The target is a bacterial DUF1398 domain-containing protein, or possibly one domain of it.

Target sequence: MQEKVIRTMQECTDGSDHERISFPEVVMKLTQAGVERYHADLLRAEKIYYLPSGESHRVQAAQIEAVPAMVFTADGVAAAVRAIQTQQIRYREFCERIAQAGCVGYMVSLTGRRAVYYGRSGDSYVEPFPAAA

Starting minibinder sequence: DDWLDRLSADELIRMLDQFFKIFGGAKLPAYVRQFLKKAERAARKLGTGKNPEIARLLRKLKKAAQ

Predicted complex (target, then binder):
Amino acid sequence: MQEKVIRTMQECTDGSDHERISFPEVVMKLTQAGVERYHADLLRAEKIYYLPSGESHRVQAAQIEAVPAMVFTADGVAAAVRAIQTQQIRYREFCERIAQAGCVGYMVSLTGRRAVYYGRSGDSYVEPFPAAA
Amino acid sequence: DDWLDRLSADELIRMLDQFFKIFGGAKLPAYVRQFLKKAERAARKLGTGKNPEIARLLRKLKKAAQ
């Protein structure tokens, strides 16, 4: 895997955790780097980025304070999504709120243009990218 | 030290063309519109000069960022 692609993955993780960059910037940087999808594990505090070839790279992420709830509440995840999209909260608080709603991780598909949030049970909430048609 | 300000005119054009394929252009949420305002600023710094695609993108960015 090229070093510049790895640096992009690290910049996206670090920039999000330090709230210096927003989701649209992450999407555009990763798309230009050829990333297909990535997974965030809130309990492990890590992101794994995937290329179409099957190559992957793990980046250490910031830990959350909340212990993810045992029950997954899709309405709670959706409310947190609306809050960050309307700039009521930033990424760190977003991660805390989805964990409190039972989310243990999420996958962002750049090819599918959606995020999939899921809980301990496998229950999920799918959020398409804004204005994806 | 915004990465948008580091893009050449060609890089910015390609990025924004791909952006609109991904996000479309209608009823975008505030955090997407904020990104578009940053992109509009970067495009204005490059100017419309002899690159008519920057002028086209400036019109599209103004509309989408509102």
């Amino acid at each position: 895997m090229q070093e510049k692609v790895i640096r992009t993955m690290q910049e996206c993780t670090d920039g999000s955790d330090h709230e210096r960059i927003s989701f649209p910037e992450v999407v555009m940087k990763l798309t230009q780097a050829g990333v297909e999808r990535y997974h965030a594990d809130l309990l492990r505090a890590e992101k794994i980025y995937y290329l179409p070839s099957g190559e992957s790279h793990r980046v250490q992420a910031a830990q959350i304070e909340a212990v993810p709830a045992m029950v997954f509440t899709a309405d709670g995840v959706a409310a947190a999504v609306r809050a960050i999209q309307t700039q009521q909260i930033r990424y760190r608080e977003f991660c805390e709120r989805i964990a409190q709603a039972g989310c243990v991780g999420y996958m962002v598909s750049l090819t599918g243009r959606r995020a999939v949030y899921y809980g301990r049970s496998g229950d999920s909430y799918v959020e398409p990218f804004p204005a994806a048609a | 030290d915004d990465w948008l300000d580091r893009l050449s005119a060609d890089e910015l054009i390609r990025m924004l063309d791909q952006f609109f394929k991904i996000f479309g252009g209608a009823k975008l949420p505030a955090y997407v519109r904020q990104f578009l305002k940053k992109a509009e600023r970067a495009a204005r710094k490059l100017g419309t000069g002899k690159n008519p695609e920057i002028a086209r993108l400036l019109r599209k960015l103004k509309k989408a960022a509102q």

All structures and binding outcomes here are computed predictions, not measurements.

The first mutant carries p.Ile22Leu. In the binder's first helix, Ile22 packs against the target's Val27, Met28, Arg113 and Phe129. The mutant ranks lower, so the starting sequence remains the working design. Leucine keeps target Met28 and Arg113, adding a backbone hydrogen bond to the latter, but exchanges Val27 and Phe129 for Thr31. The two side chains are isomers, so the difference probably lies in how their branching fits this largely nonpolar patch.

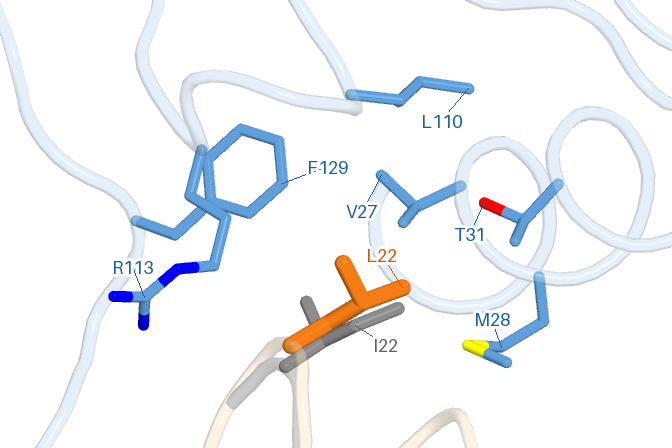
Binder edit p.Ile22Leu near target Val27, Met28, Thr31, Arg113 and Phe129, with the old side chain gray, the new one orange and target residues blue. Only one of the repeated predictions is pictured each time, with dashes for its possible hydrogen bonds; the description keeps to bonds found in a majority of the models.

In the second helix, p.Val32Ala shortens a side chain that rests on target Pro24. This mutant ranks higher and becomes the working design. Alanine still touches Pro24, while binder Lys38 gains a salt bridge to target Glu25 and binder Tyr31 a backbone hydrogen bond to target Ser22. Some contacts lapse, including the hydrogen bond from binder Lys21 to target Arg113. The smaller residue may let the helix settle more favorably against the target.

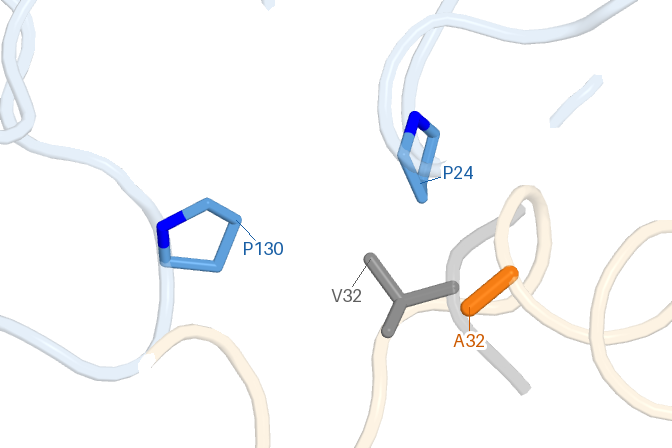
Binder edit p.Val32Ala beside target Pro24 and Pro130.

The next mutant combines p.Asp2Met and p.Phe35Asn. Asp2, in the binder's opening loop, lies near the like-charged target Glu25, and Phe35, in the second helix, packs on target Glu25 and Met28. The pair ranks far lower and is discarded. The model cannot place this binder with confidence. Trading a large nonpolar ring for a small amide is a plausible cause, although this mutant cannot separate the two edits.

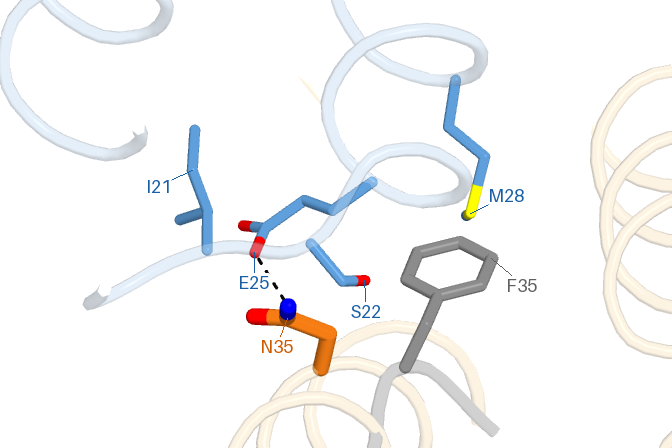
Binder edit p.Phe35Asn with target Ile21, Ser22, Glu25 and Met28.

Another pairing is p.Met15Ile with p.Tyr31His. Met15, in the first helix, lies against target Met28 and Gln32. Tyr31, in the second, packs on target Phe23, Pro24, Gln85 and Pro130 and makes backbone hydrogen bonds with Ser22 and Gln85. The ranking is about level, and the working design stands. Isoleucine keeps methionine's partners, while histidine retains only target Pro24 and Gln85, including the Gln85 backbone bond. A bulky nonpolar residue at 15 and a polar ring at 31 seem acceptable, though their effects could offset each other.

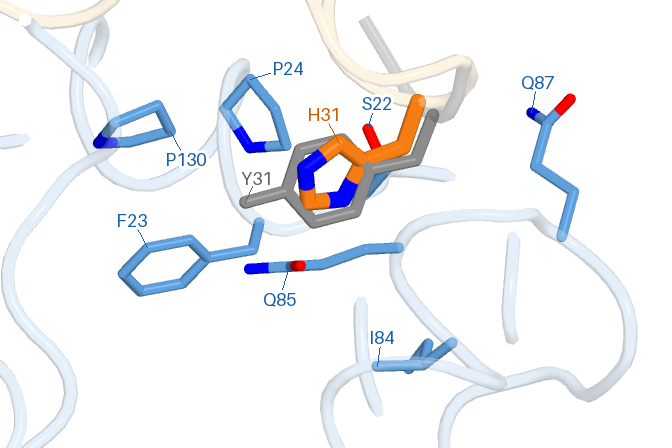
Binder edit p.Tyr31His among target Ser22, Phe23, Pro24, Gln85 and Pro130.

The edit p.Asp2Lys reverses the binder's charge next to target Glu25. The mutant ranks much the same and is not kept. Lysine finds no lasting partner, and neighboring binder Trp3 swaps a hydrogen bond to target Glu25 for one to Gln32. Charge probably matters little at this presumably mobile chain end, which shifts suspicion for the earlier p.Asp2Met and p.Phe35Asn result toward position 35.

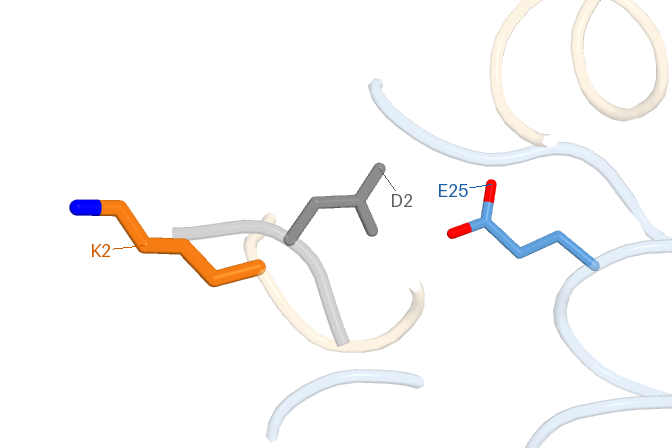
Binder edit p.Asp2Lys near target Glu25.

With p.Met15Lys, a charged side chain replaces the methionine lying on target Met28 and Gln32. Its rank falls far below that of the working design, and the edit is dropped. No reliable binding arrangement emerges. Lysine is long and flexible like methionine, but burying its charged tip against target Met28 is likely to be costly.

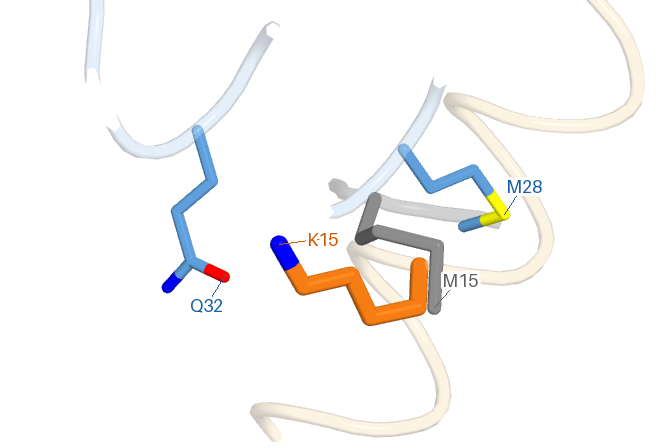
Binder edit p.Met15Lys with target Met28 and Gln32.

In the loop between the binder's first two helices, p.Leu28Met changes a residue that has no persistent target contact in the working design. The mutant ranks higher and is carried forward. The new methionine also stays clear of the target. On either side of it, however, backbone hydrogen bonds form between binder Ile22 and target Ala131 and between binder Ala30 and target Gln85, and Ile22 regains target Val27. Binder Tyr31 loses its bond to target Ser22. Direct contact cannot explain the gain, which may come from a change in the loop's shape.

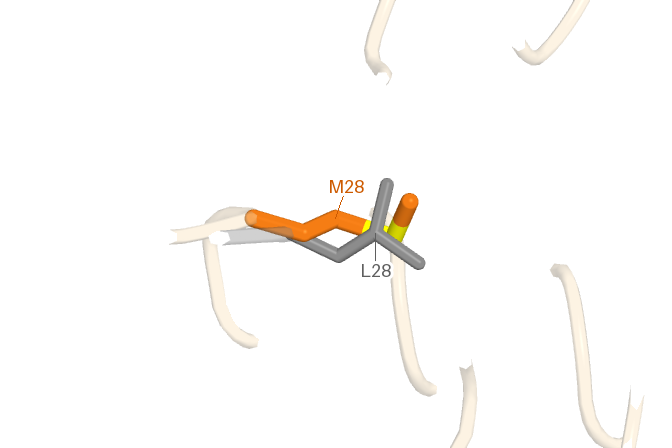
Binder edit p.Leu28Met, with no target residue close enough to draw.

The edit p.Tyr31Phe removes the hydroxyl from a binder ring that now packs on target Phe23, Pro24, Ile84 and Gln85, with its backbone bonded to Gln85. The result ranks lower and is set aside. Phenylalanine touches target Pro24 and Glu25 instead, and the Gln85 bond disappears, as does the bond between binder Ile22 and target Ala131. Since histidine preserves the Gln85 bond, a polar group on the ring may help hold this residue in place, even though the bond itself runs between backbones.

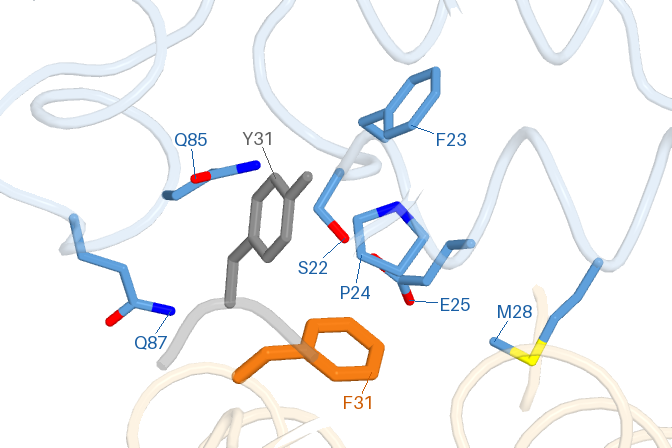
Binder edit p.Tyr31Phe with target Phe23, Pro24, Glu25, Gln85 and Gln87.

Next, p.Phe35Glu puts an acid in place of the binder ring that covers target Glu25 and Met28. This mutant ranks far lower, leaving the working design as it is. The glutamate touches target Pro24, Glu25 and Met28, but the binder shifts position and its Trp3 loses hold of Glu25. Repulsion between the two glutamates probably adds to the cost of losing a nonpolar surface.

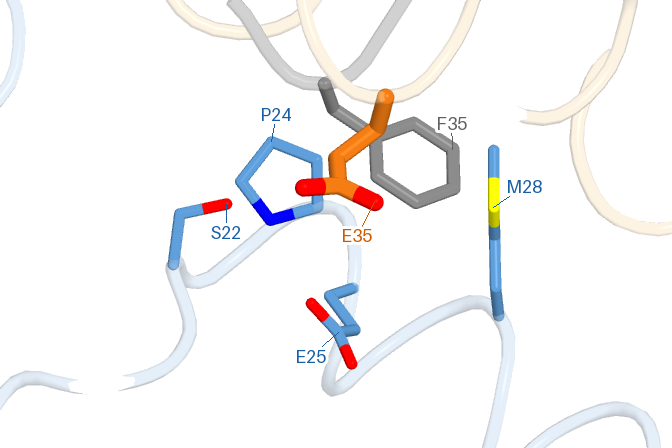
Binder edit p.Phe35Glu beside target Ser22, Pro24, Glu25 and Met28.

At the same position, p.Phe35Tyr keeps the ring that meets target Glu25 and Met28 and adds a hydroxyl. It too ranks far lower and is not retained. The prediction settles on no dependable complex. An aromatic ring alone is evidently insufficient, perhaps because the site has neither room nor a partner for a polar tip.

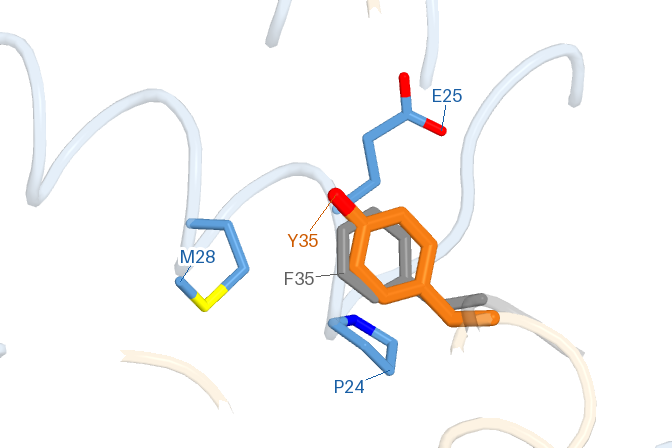
Binder edit p.Phe35Tyr with target Pro24, Glu25 and Met28.

The edit p.Met15Ala trims to a methyl group the binder side chain that currently packs on target Met28. The mutant ranks far below the working design and goes no further. Its placement on the target becomes uncertain. Taken with the lysine and isoleucine mutants, this suggests that position 15 needs bulk as well as nonpolar character.

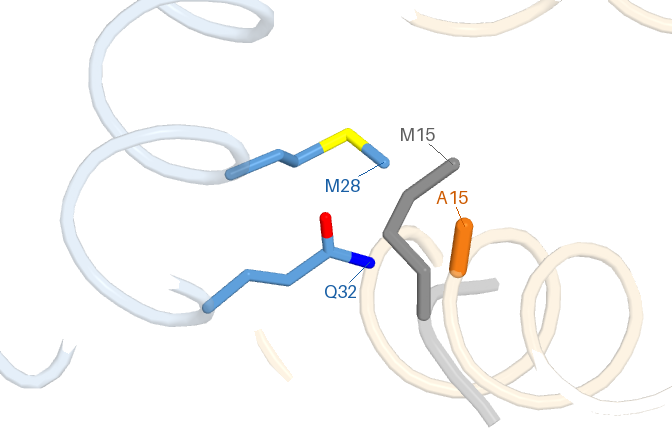
Binder edit p.Met15Ala with target Met28 and Gln32.

With p.Phe35Lys, a positive charge replaces the binder ring beside target Glu25 and Met28. A far lower ranking follows, and the phenylalanine stays. The model offers no trustworthy arrangement, although lysine could in principle pair with Glu25. Because both charges fare badly here, nonpolar packing on target Met28 appears to matter more than charge matching.

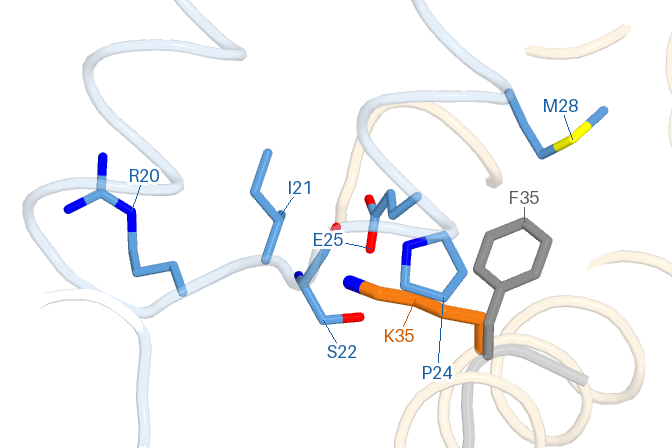
Binder edit p.Phe35Lys, laid onto the working design's pose, with target Arg20, Pro24, Glu25 and Met28.

In the first helix, p.Lys21Met removes the charge from a residue that only grazes target Arg113 and Ala131. The ranking is essentially unchanged, so the working design is retained. Methionine brushes the same residues just as lightly. The position seems too peripheral for removing a positive charge near Arg113 to help.

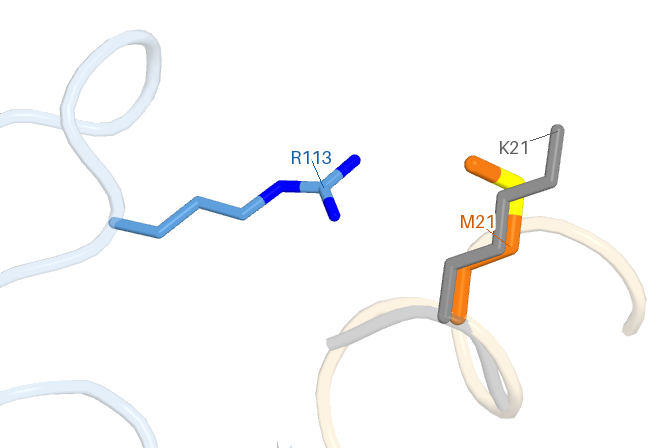
Binder edit p.Lys21Met near target Arg113.

One mutant joins p.Tyr31Phe with p.Phe35Leu. Binder Tyr31 packs on target Phe23, Pro24, Ile84 and Gln85 and bonds to the Gln85 backbone, while binder Phe35 covers target Glu25 and Met28. Together the edits rank lower, and neither is kept. Phe31 again leaves Gln85, now lying on target Pro24, Glu25 and Met28, and Leu35 touches only Met28. The decline is of the same order as with p.Tyr31Phe alone, hinting that leucine is better tolerated at 35 than the polar replacements, although it is not tested by itself.

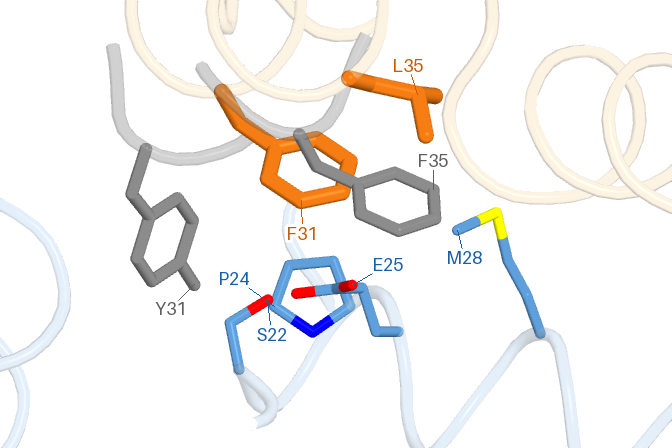
Binder edits p.Tyr31Phe and p.Phe35Leu, with the old binder laid onto the new pose, near target Ser22, Pro24, Glu25 and Met28.

Farther along the second helix, p.Lys38Tyr replaces the lysine that forms a salt bridge with target Glu25. This mutant ranks far lower and is abandoned. No well-defined complex is predicted. Loss of the charge pair is a likely contributor, but the starting design docks without that bridge, so the ring's bulk may also interfere.

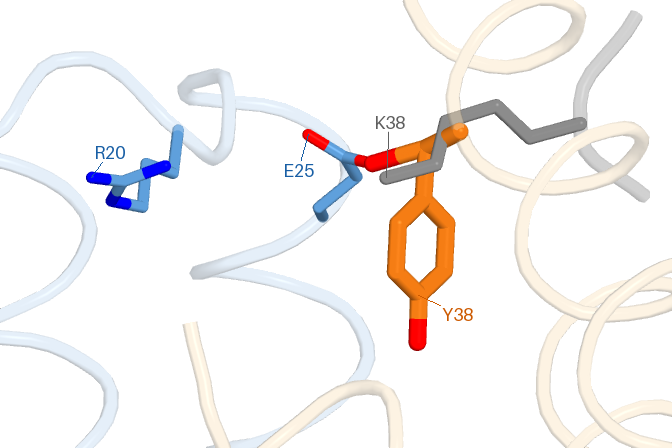
Binder edit p.Lys38Tyr with target Arg20 and Glu25.

The edits p.Gln18Asn and p.Phe20Lys both fall in the first helix. Gln18 makes only glancing contact with target Met28 and Thr31, and Phe20 with target Ala131. The double mutant ranks higher and takes over as the working design. Asn18 packs on target Thr31, Lys20 remains marginal, and binder Phe23 gains contact with target Met28. The shorter amide may fit more snugly, or lysine may suit the edge of the interface better than a greasy ring, but neither edit can be credited alone.

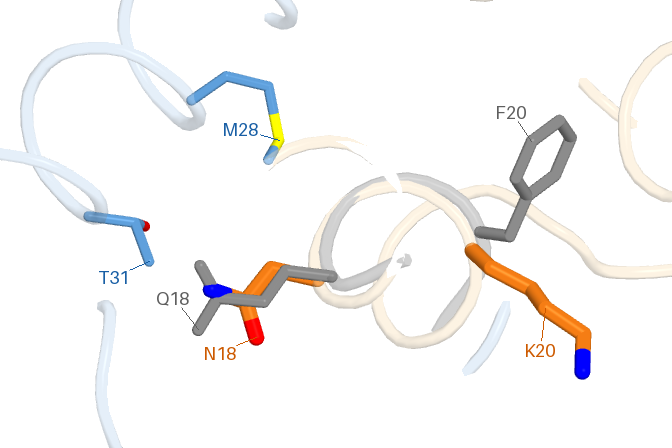
Binder edits p.Gln18Asn and p.Phe20Lys near target Met28 and Thr31.

Also in the first helix, p.Phe19Tyr is combined with p.Ile22Val. Phe19 packs on target Met28, while Ile22 packs on target Val27, Arg113 and Phe129 and bonds to the backbone of Ala131. The combination ranks far lower and is not adopted. The model gives no convincing placement. A hydroxyl may be unwelcome near target Met28, and valine may underfill the space that isoleucine occupies; either or both could be responsible.

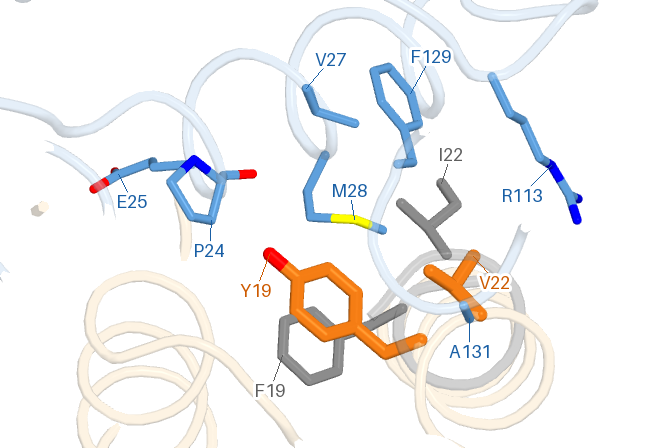
Binder edits p.Phe19Tyr and p.Ile22Val, laid onto the working design's pose, with target Val27, Met28, Arg113, Phe129 and Ala131.

The best design overall therefore carries p.Gln18Asn, p.Phe20Lys, p.Leu28Met and p.Val32Ala. It ranks far higher than the starting design, and its interface is predicted with confidence.

Final sequence: DDWLDRLSADELIRMLDNFKKIFGGAKMPAYARQFLKKAERAARKLGTGKNPEIARLLRKLKKAAQ

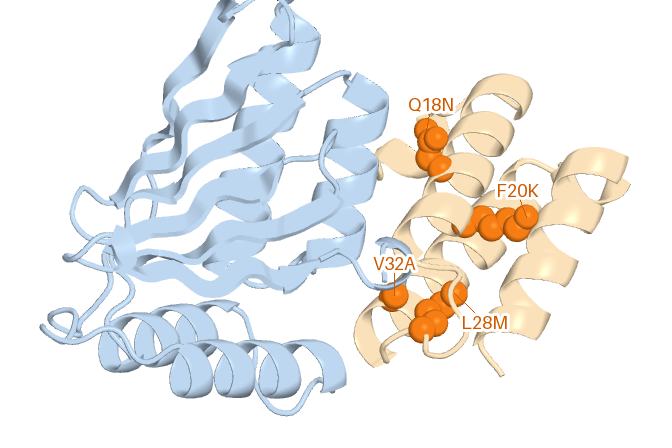
The whole final complex, with the target pale blue, the binder pale orange and side chains that differ from the start shown as orange spheres.

The predictions favor a binder that covers the target helix bearing Pro24, Val27 and Met28 with well-fitted nonpolar side chains. On the binder, position 15 favors a bulky nonpolar residue such as methionine or perhaps isoleucine, and position 35 favors phenylalanine. Binder Trp3, Phe19 and Phe23 complete the cover over target Met28, though none is tested alone. Isoleucine is preferred at binder position 22, reaching target Val27, Arg113 and Phe129.

Around this core, the predictions favor a ring with a polar group at binder position 31 beside target Gln85, a small alanine at 32 against target Pro24, and lysine at 38 paired with target Glu25. Methionine at binder position 28 and the pairing of Asn18 with Lys20 are favored despite little direct contact, while positions 2 and 21 appear tolerant. The changes to avoid on the binder are a charged or very small residue at 15, a charged or polar one at 35, leucine at 22, phenylalanine at 31, tyrosine at 38, and Tyr19 together with Val22.